The target was a DUF1850 domain-containing protein from Rhodobacterales, with the sequence: MPAATLSVTEVGSGRTLATFDVPDGAGWCVLWHHSVQGFEVADCYENRDGRMVLVRAHLPDFAAGLDHIPGRGRQVSDGQGGYWIEDIDEAVPGDAYVLRPGAGFVDHRIRMGEAEVSLSGQVSRARARVRIALTGD

The starting design was a 92-residue minibinder: MKLFKANVLVLFSKNPEIEEFDEELVVGEEYFSIYAYKESLEEAIKIVADFEKKYIKDHPNVLEIVLDFYEGGYLLESYVLNKKLELIEIND

Predicted starting complex, target first:
């Protein structure tokens, strides 16, 4: 199975902020502090046969207009007013997504295993975007 | 029915009398997500934008609110909601 690389690039500048080797079946999470809930939330992905797949999401209970999400994976309470949706199997079109990191208090980060890289600490301006992309061999 | 996620970035101004966006005015921010289970992206945009318009009216120190709409992990559309309550699509 070819190895894949997860790259994080600042949109506009083209500057590479991070790279990770992501073997088939390995995963990462994007984490941040939710300003309303006051605790850490995450979206977690895996490399499945060279494709970026969303596999778990940590959702706050609190959000205006949010309905319960029937039929999309398995909900597991986190005991703190939020919950995980687990066993998601949603391919990300184009194996990449764009994210706008929040500043210091929000502290968007990517975590893979024990490695962790700040996105918020590396962007150069307000409203900056980063592109997180999985590319093979 | 589809699950949409709006990532909401609220930018606060050190000088709320100035309505034009200027990066140097930004003194703080909040970031959170709103999920909407709707039949279309248009419906999700409307409910989220209506909620955030009320917030701007109540908080004169808000410079603007950036809304990034997703389905799954895929970014669909992005908007800025300004102090004049105009919702402007952006492609930055």
């Amino acid at each position: 199975m070819p190895a894949a690389t997860l790259s994080v690039t600042e949109v506009g500048s083209g500057r590479t902020l991070a790279t990770f080797d992501v073997p088939d079946g390995a995963g990462w999470c994007v984490l941040w502090h939710h300003s309303v809930q006051g605790f850490e939330v995450a979206d977690c992905y895996e490399n499945r046969d060279g494709r970026m797949v969303l596999v778990r999401a940590h959702l706050p209970d609190f959000a205006a207009g949010l309905d319960h999400i029937p039929g999309r994976g398995r909900q597991v309470s986190d005991g703190q007013g939020g919950y995980w949706i687990e066993d998601i199997d949603e391919a990300v079109p184009g194996d990449a997504y764009v994210l706008r990191p929040g500043a210091g208090f929000v502290d968007h980060r990517i975590r893979m295993g024990e490695a962790e890289v700040s996105l918020s600490g590396q962007v150069s301006r307000a409203r900056a975007r980063v592109r997180i992309a999985l590319t093979g061999d | 029915m589809k699950l949409f996620k709006a990532n909401v970035l609220v930018l606060f101004s050190k000088n709320p009398e100035i309505e034009e966006f200027d990066e140097e005015l930004v003194v703080g921010e909040e970031y959170f997500s709103i999920y909407a289970y709707k039949e279309s992206l248009e419906e999700a945009i409307k409910i989220v934008a209506d909620f955030e318009k009320k917030y701007i009216k109540d908080h004169p120190n808000v410079l603007e609110i950036v809304l990034d709409f997703y389905e799954g992990g895929y970014l669909l559309e992005s908007y800025v909601l300004n102090k004049k309550l105009e919702l402007i699509e952006i492609n930055d």

The binder met the target mainly through its strands. On one side, binder E64, D68 and D92 formed salt bridges with a group of target arginines (R100, R127 and R129), while binder L9, L11, F21 and V66 lay against R100 or R127. Along the binder's second strand, Y31 contacted target W32, V106 and H108, and F32, Y35 and Y37 reached a largely nonpolar surface that included target V36, L66 and P70. All structures and changes in binding described here were predicted by computation, and none was measured.

## Variant 1: L9E/D68S

L9E/D68S was expected to be a weaker binder than the starting design, which served as the first baseline. Binder L9 had rested against target R100, and binder D68 had paired with its charge. The variant could not be placed reliably on the target, so disruption around R100 was a plausible cause but remained an inference.

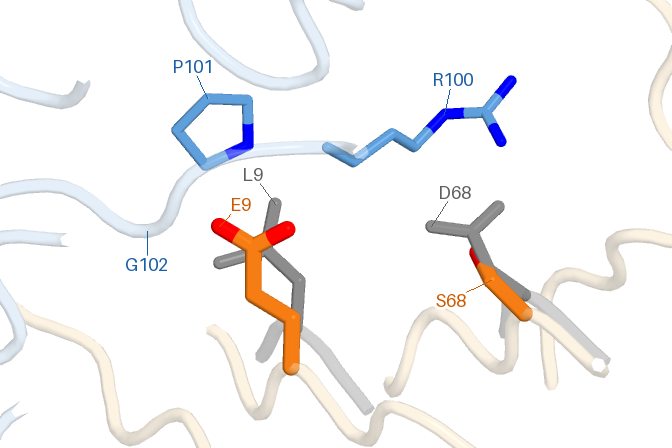
L9E/D68S is shown near target R100, P101 and G102, with old side chains in gray, new ones in orange and target residues in blue. These views use one predicted model apiece and draw its polar contacts as dashes; the text goes by what most predictions agree on, which may be fewer bonds.

## Variant 2: V26S/V66A

A weaker binder was also expected from V26S/V66A. Binder V26, in a loop, had only grazed target A126, whereas V66, in the third strand, had packed against target R100. Both edits removed nonpolar surface, but no dependable model of the complex emerged to show the consequences.

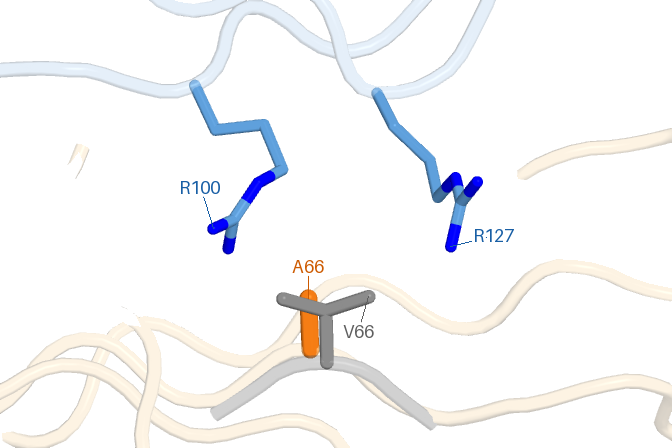
V66A is shown with target R100 and R127.

## Variant 3: L11E/D68F

With L11E/D68F, the design was expected to be a weaker binder. Binder L11, in the first strand, had lain against target R127, and phenylalanine at position 68 could not reproduce the salt bridge to target R100. The binding geometry was uncertain, leaving it unknown whether the new glutamate found a partner.

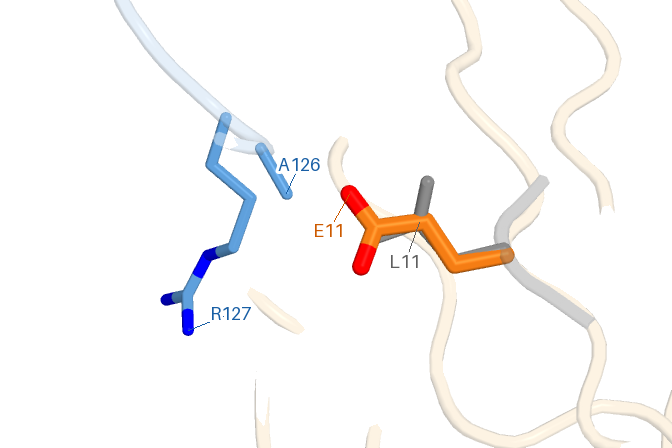
L11E is shown near target A126 and R127, with the variant superimposed on the earlier design's pose.

## Variant 4: E29S/I90M

E29S/I90M was expected to be a much stronger binder and became the baseline. In the second strand, binder S29 kept the glutamate's packing on target A103 and its hydrogen bond to that residue's backbone, but gave up target G102. Binder M90, like the isoleucine before it, only brushed target R100 and R127. Nearby, binder Y31 gained target L99 and lost its backbone hydrogen bonds to target S35. These modest changes did not explain so large a gain, and neither edit could be credited alone.

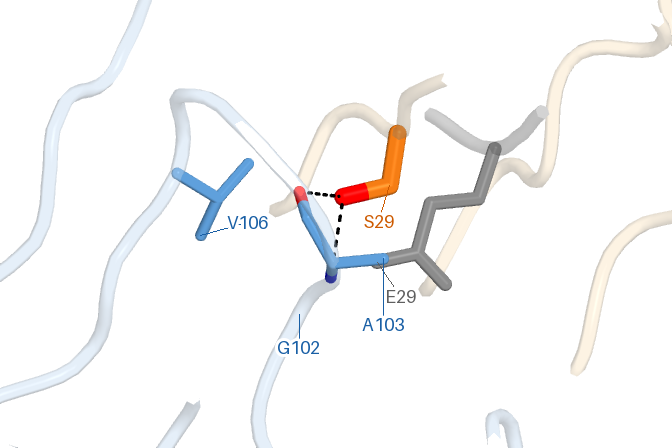
E29S is shown with target G102, A103 and V106.

## Variant 5: E64K

The single edit E64K was expected to give a much weaker binder. Binder E64, in the third strand, had formed a salt bridge with target R127, whereas the lysine found no lasting partner. The binder shifted, and its F21 also lost R127. Reversing the charge probably turned attraction into repulsion at this basic patch.

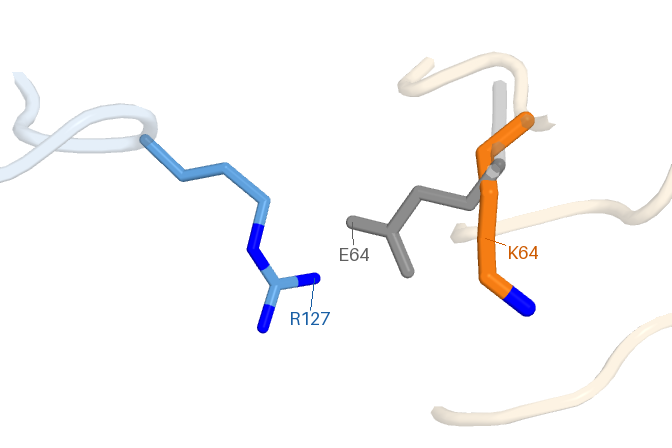
E64K is shown with target R127.

## Variant 6: S33Q

S33Q was expected to be a weaker binder than the baseline. Binder S33 had made only marginal contact with target P60, while the longer glutamine reached target W32 and hydrogen-bonded to target D43. However, binder Y35 lost target L59, and binder D92 lost its backbone hydrogen bond to target R129. The local gains may have come at the cost of fit elsewhere.

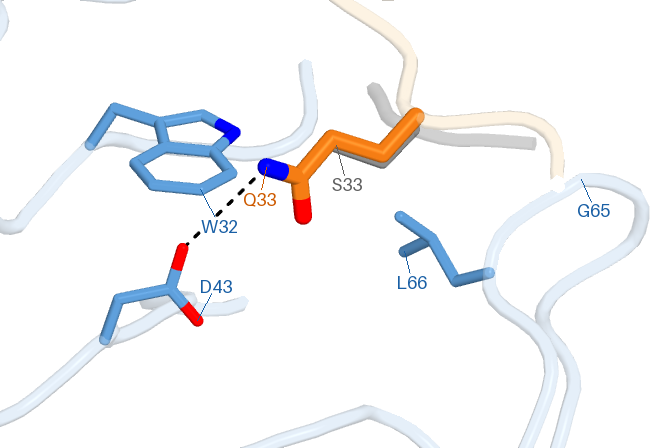
S33Q is shown among target W32, D43, G65 and L66.

## Variant 7: L3K/E64W

For L3K/E64W, the expectation was a much weaker binder. Binder position 3 exchanged packing on target I69 for a salt bridge with target E90, but the lysine also sat near the like charge of target R72. Binder W64 lay against target R127 without the former salt bridge. That loss was a likely contributor, given E64K, although the two edits were not separated.

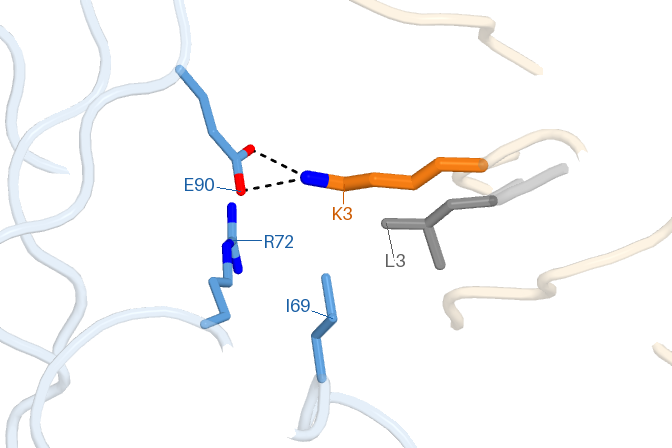
L3K is shown with target I69, R72 and E90.

## Variant 8: E30A

E30A was expected to be a stronger binder and was carried forward with E29S/I90M. Neither side chain made much contact: the glutamate skimmed target V106, and the alanine skimmed S35 and V106. Binder Y31 regained a backbone hydrogen bond to target S35 while losing L99, binder F32 settled against S35, and binder V26 reached target A126. The smaller, uncharged residue may have let its neighbors sit better.

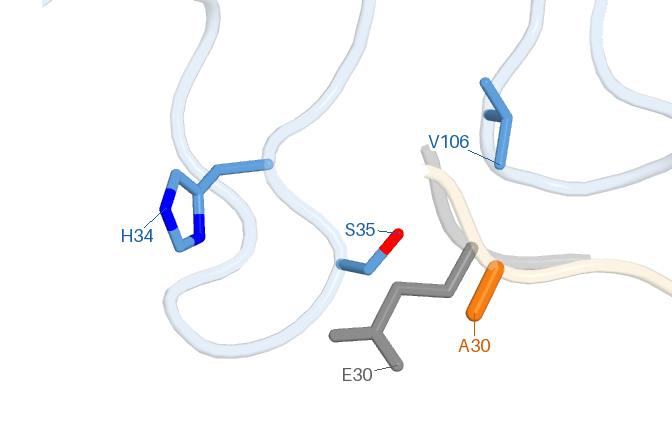
E30A is shown beside target H34, S35 and V106.

## Variant 9: L3K/S29I

Adding L3K/S29I was expected to produce a weaker binder. Binder L3 had lightly touched target L66 and I69, and the lysine again approached target R72, this time without a compensating salt bridge. Binder I29 still contacted target A103 but lacked a hydroxyl to bond to its backbone. Either the repulsion or the missing hydrogen bond could have been responsible.

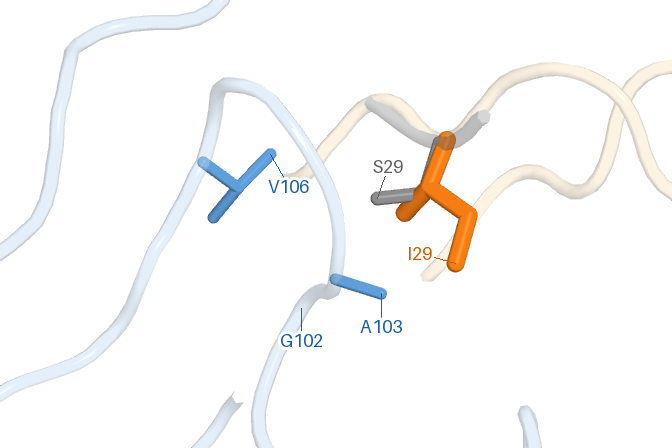
S29I is shown with target G102, A103 and V106.

## Variant 10: F32V

A much weaker binder was expected from F32V. Binder F32 had spanned target S35 and D61, whereas the valine contacted target H34, S35 and V36. Further along the strand, binder Y35 lost its backbone pairing with target F62 and a hydrogen bond to target R72. Although other contacts formed, the aromatic ring seemed to have helped hold the strand in position.

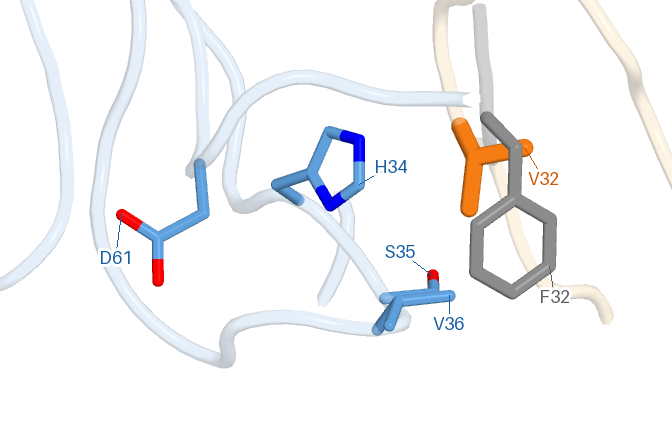
F32V is shown with target H34, S35, V36 and D61.

## Variant 11: Y37L/M90F

Y37L/M90F was expected to be a much weaker binder. Binder Y37 had paired through its backbone with target A64 and lain against target L66 and P70, but the leucine contacted target I69 instead. Binder Y35 also lost its backbone pairing with target F62 and A64. Binder M90 packed against target R127 in this baseline, while F90 made no persistent contact. Losses in both regions may have contributed.

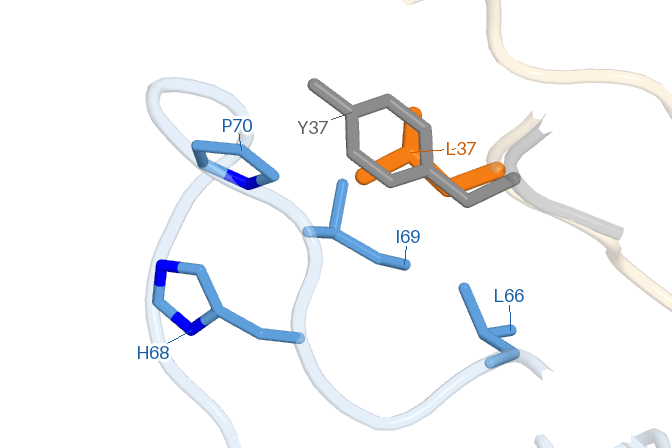
Y37L is shown near target L66, H68, I69 and P70, with the old binder superimposed on the new pose.

## Variant 12: F21W/Y37W

The two enlargements in F21W/Y37W were expected to yield a much weaker binder. Binder W21 kept the loop's contact with target R127, but W37 moved onto target I69 and R72. The backbone bonds from binder positions 35 and 37 to target F62 and A64 again disappeared. Both replacements of Y37 thus accompanied a loss of strand pairing, suggesting a specific fit for tyrosine, though neither was tested alone.

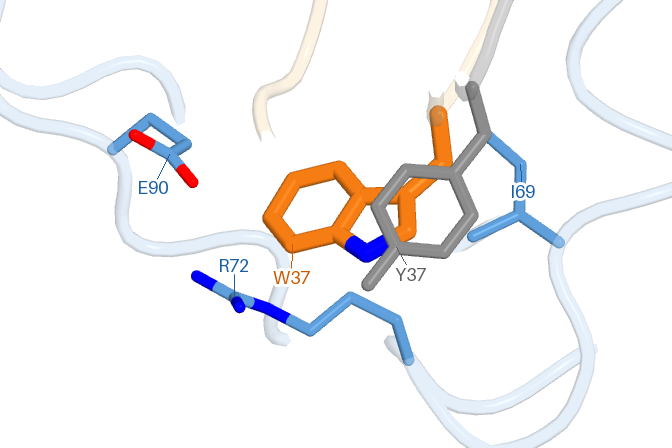
Y37W is shown near target I69, R72 and E90, with the old binder superimposed on the new pose.

## Variant 13: E23M/V80G

With E23M/V80G, the design was expected to be a much weaker binder. Binder M23 still lay against target R125 but lost the salt bridge to it and the contact with target A126. Binder V80 had scarcely reached target R127, and G80 made no stable contact. Glycine is generally unfavorable in strands, so a loosened fourth strand may have compounded the lost charge pair.

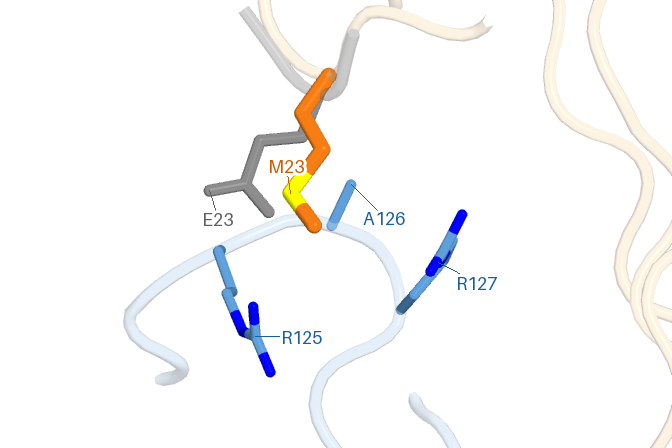
E23M is shown with target R125, A126 and R127.

## Variant 14: E23D/G73H

E23D/G73H was expected to be a stronger binder, and both edits joined the baseline. Binder G73, in a loop, had hardly reached target Y97. The histidine packed against target Y45, L54, V92 and Y97 and hydrogen-bonded to Y45, a polar ring being well suited to this mix of tyrosines and aliphatic residues. Binder D23 stayed against target R125 without the salt bridge and bonded to the backbone of target A126. The histidine's contacts offered the likelier explanation, but its contribution was not isolated.

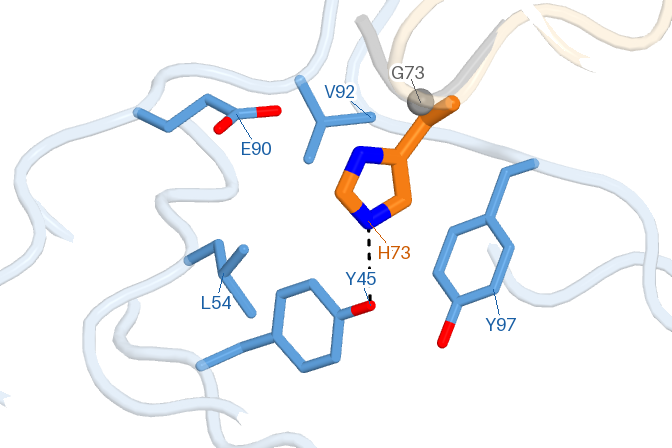
G73H is shown among target Y45, L54, E90, V92 and Y97.

## Variant 15: S33H

S33H was expected to bind about as well as the baseline and was not retained. By this stage, binder S33 hydrogen-bonded to target H58 and D61 and paired through its backbone with target D61 and F62. Histidine preserved the pairing and the H58 bond, and traded some bonding to D61 for packing on target W32, H58 and P60. These changes apparently balanced, so size alone was unlikely to explain the earlier S33Q result.

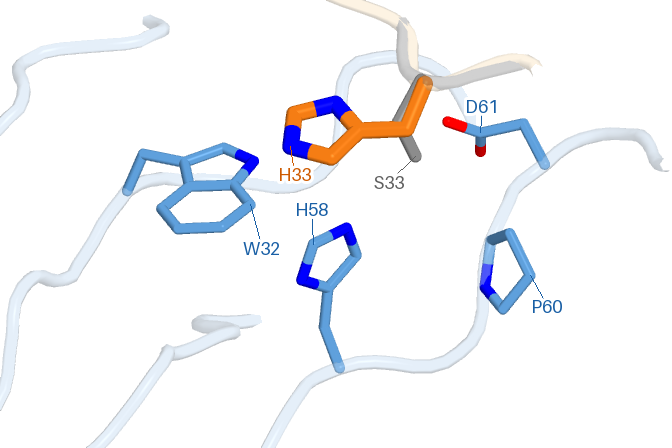
S33H is shown with target W32, H58, P60 and D61.

## Variant 16: D23M/Y31K

A weaker binder was expected from D23M/Y31K. Binder M23 contacted target R125 and A126 but lost the hydrogen bond to the A126 backbone. Binder K31 kept the backbone bond to target S35 and the contact with V106, and added a bond to the backbone of target R100. It did not replace the tyrosine's packing against target W32 and H108, a plausible cost alongside the loss at position 23.

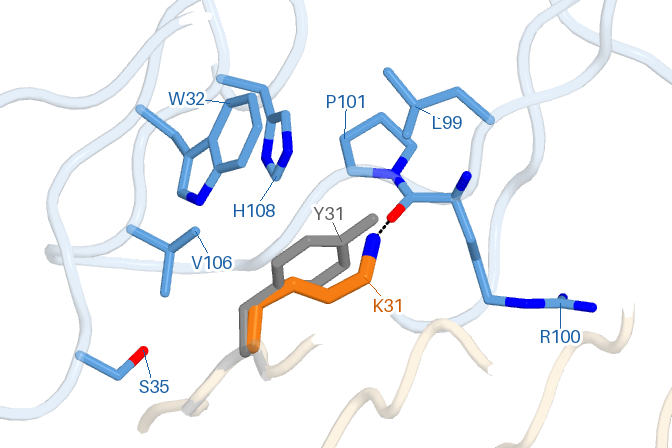
Y31K is shown with target residues including W32, S35, R100, V106 and H108.

## Variant 17: M90Q

On its own, M90Q was expected to make a weaker binder. Binder M90, near the C terminus, had rested against target R127, whereas glutamine held no consistent contact. Farther away, binder F32 lost target D61, and binder S33 lost its bond to target H58. A flexible, nonpolar chain probably suited the arginine's aliphatic portion better than glutamine or the rigid phenylalanine tried earlier.

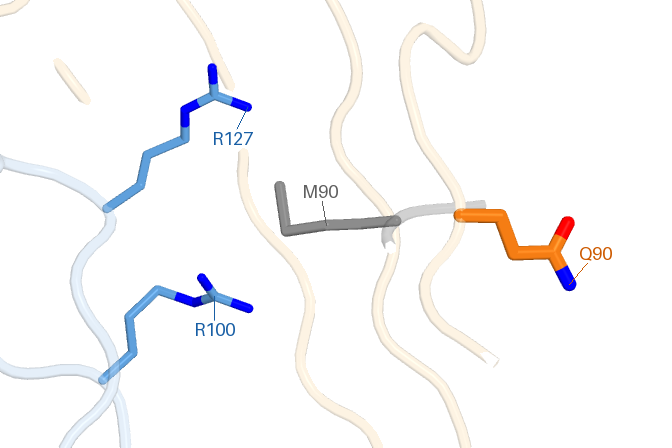
M90Q is shown with target R100 and R127.

## Variant 18: Y35F

Y35F was expected to be a comparable binder, and the baseline was kept. At binder position 35, both rings packed against target P60, A63 and I69, and the backbone paired with target F62 and A64. The hydroxyl therefore appeared dispensable in this baseline.

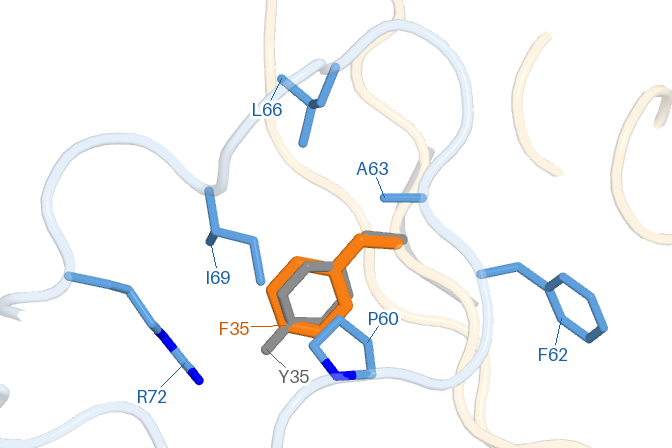
Y35F is shown with target residues including P60, F62, A63 and I69.

## The resulting design

The best design overall was variant 14, which carried E23D/E29S/E30A/G73H/I90M and was expected to be a much stronger binder than the starting design. Its interface was predicted with confidence, and its sequence was: MKLFKANVLVLFSKNPEIEEFDDELVVGSAYFSIYAYKESLEEAIKIVADFEKKYIKDHPNVLEIVLDFYEGHYLLESYVLNKKLELIEMND

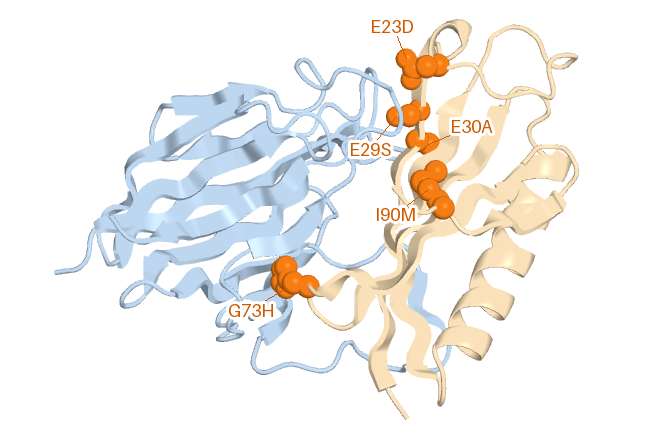
The whole final complex is shown with the target in pale blue, the binder in pale orange and the side chains that differ from the start as orange spheres.

The predictions favored a binder whose second strand paired, through positions 33, 35 and 37, with the backbone of target D61, F62 and A64. That strand did best with aromatic residues at 31, 32, 35 and 37, with the most direct evidence for F32. Position 35 accepted tyrosine or phenylalanine, and 33 accepted serine or histidine. Alanine was preferred to glutamate at 30. A small hydrogen-bonding residue at 29 and a histidine at 73, facing target Y45, L54, V92 and Y97, each belonged to a favorable pair of edits.

At the target's arginines, the predictions favored acidic partners combined with nonpolar packing: binder E64 and M90 at R127 and, on less direct evidence, binder D68, L9 and V66 at R100 and an acidic residue at 23 near R125. The clearest changes to avoid in the binder were charge reversal at 64, valine at 32 and glutamine at 33 or 90. Paired edits also argued against lysine at 3 beside target R72, methionine at 23, glycine at 80 and replacement of Y31 or Y37.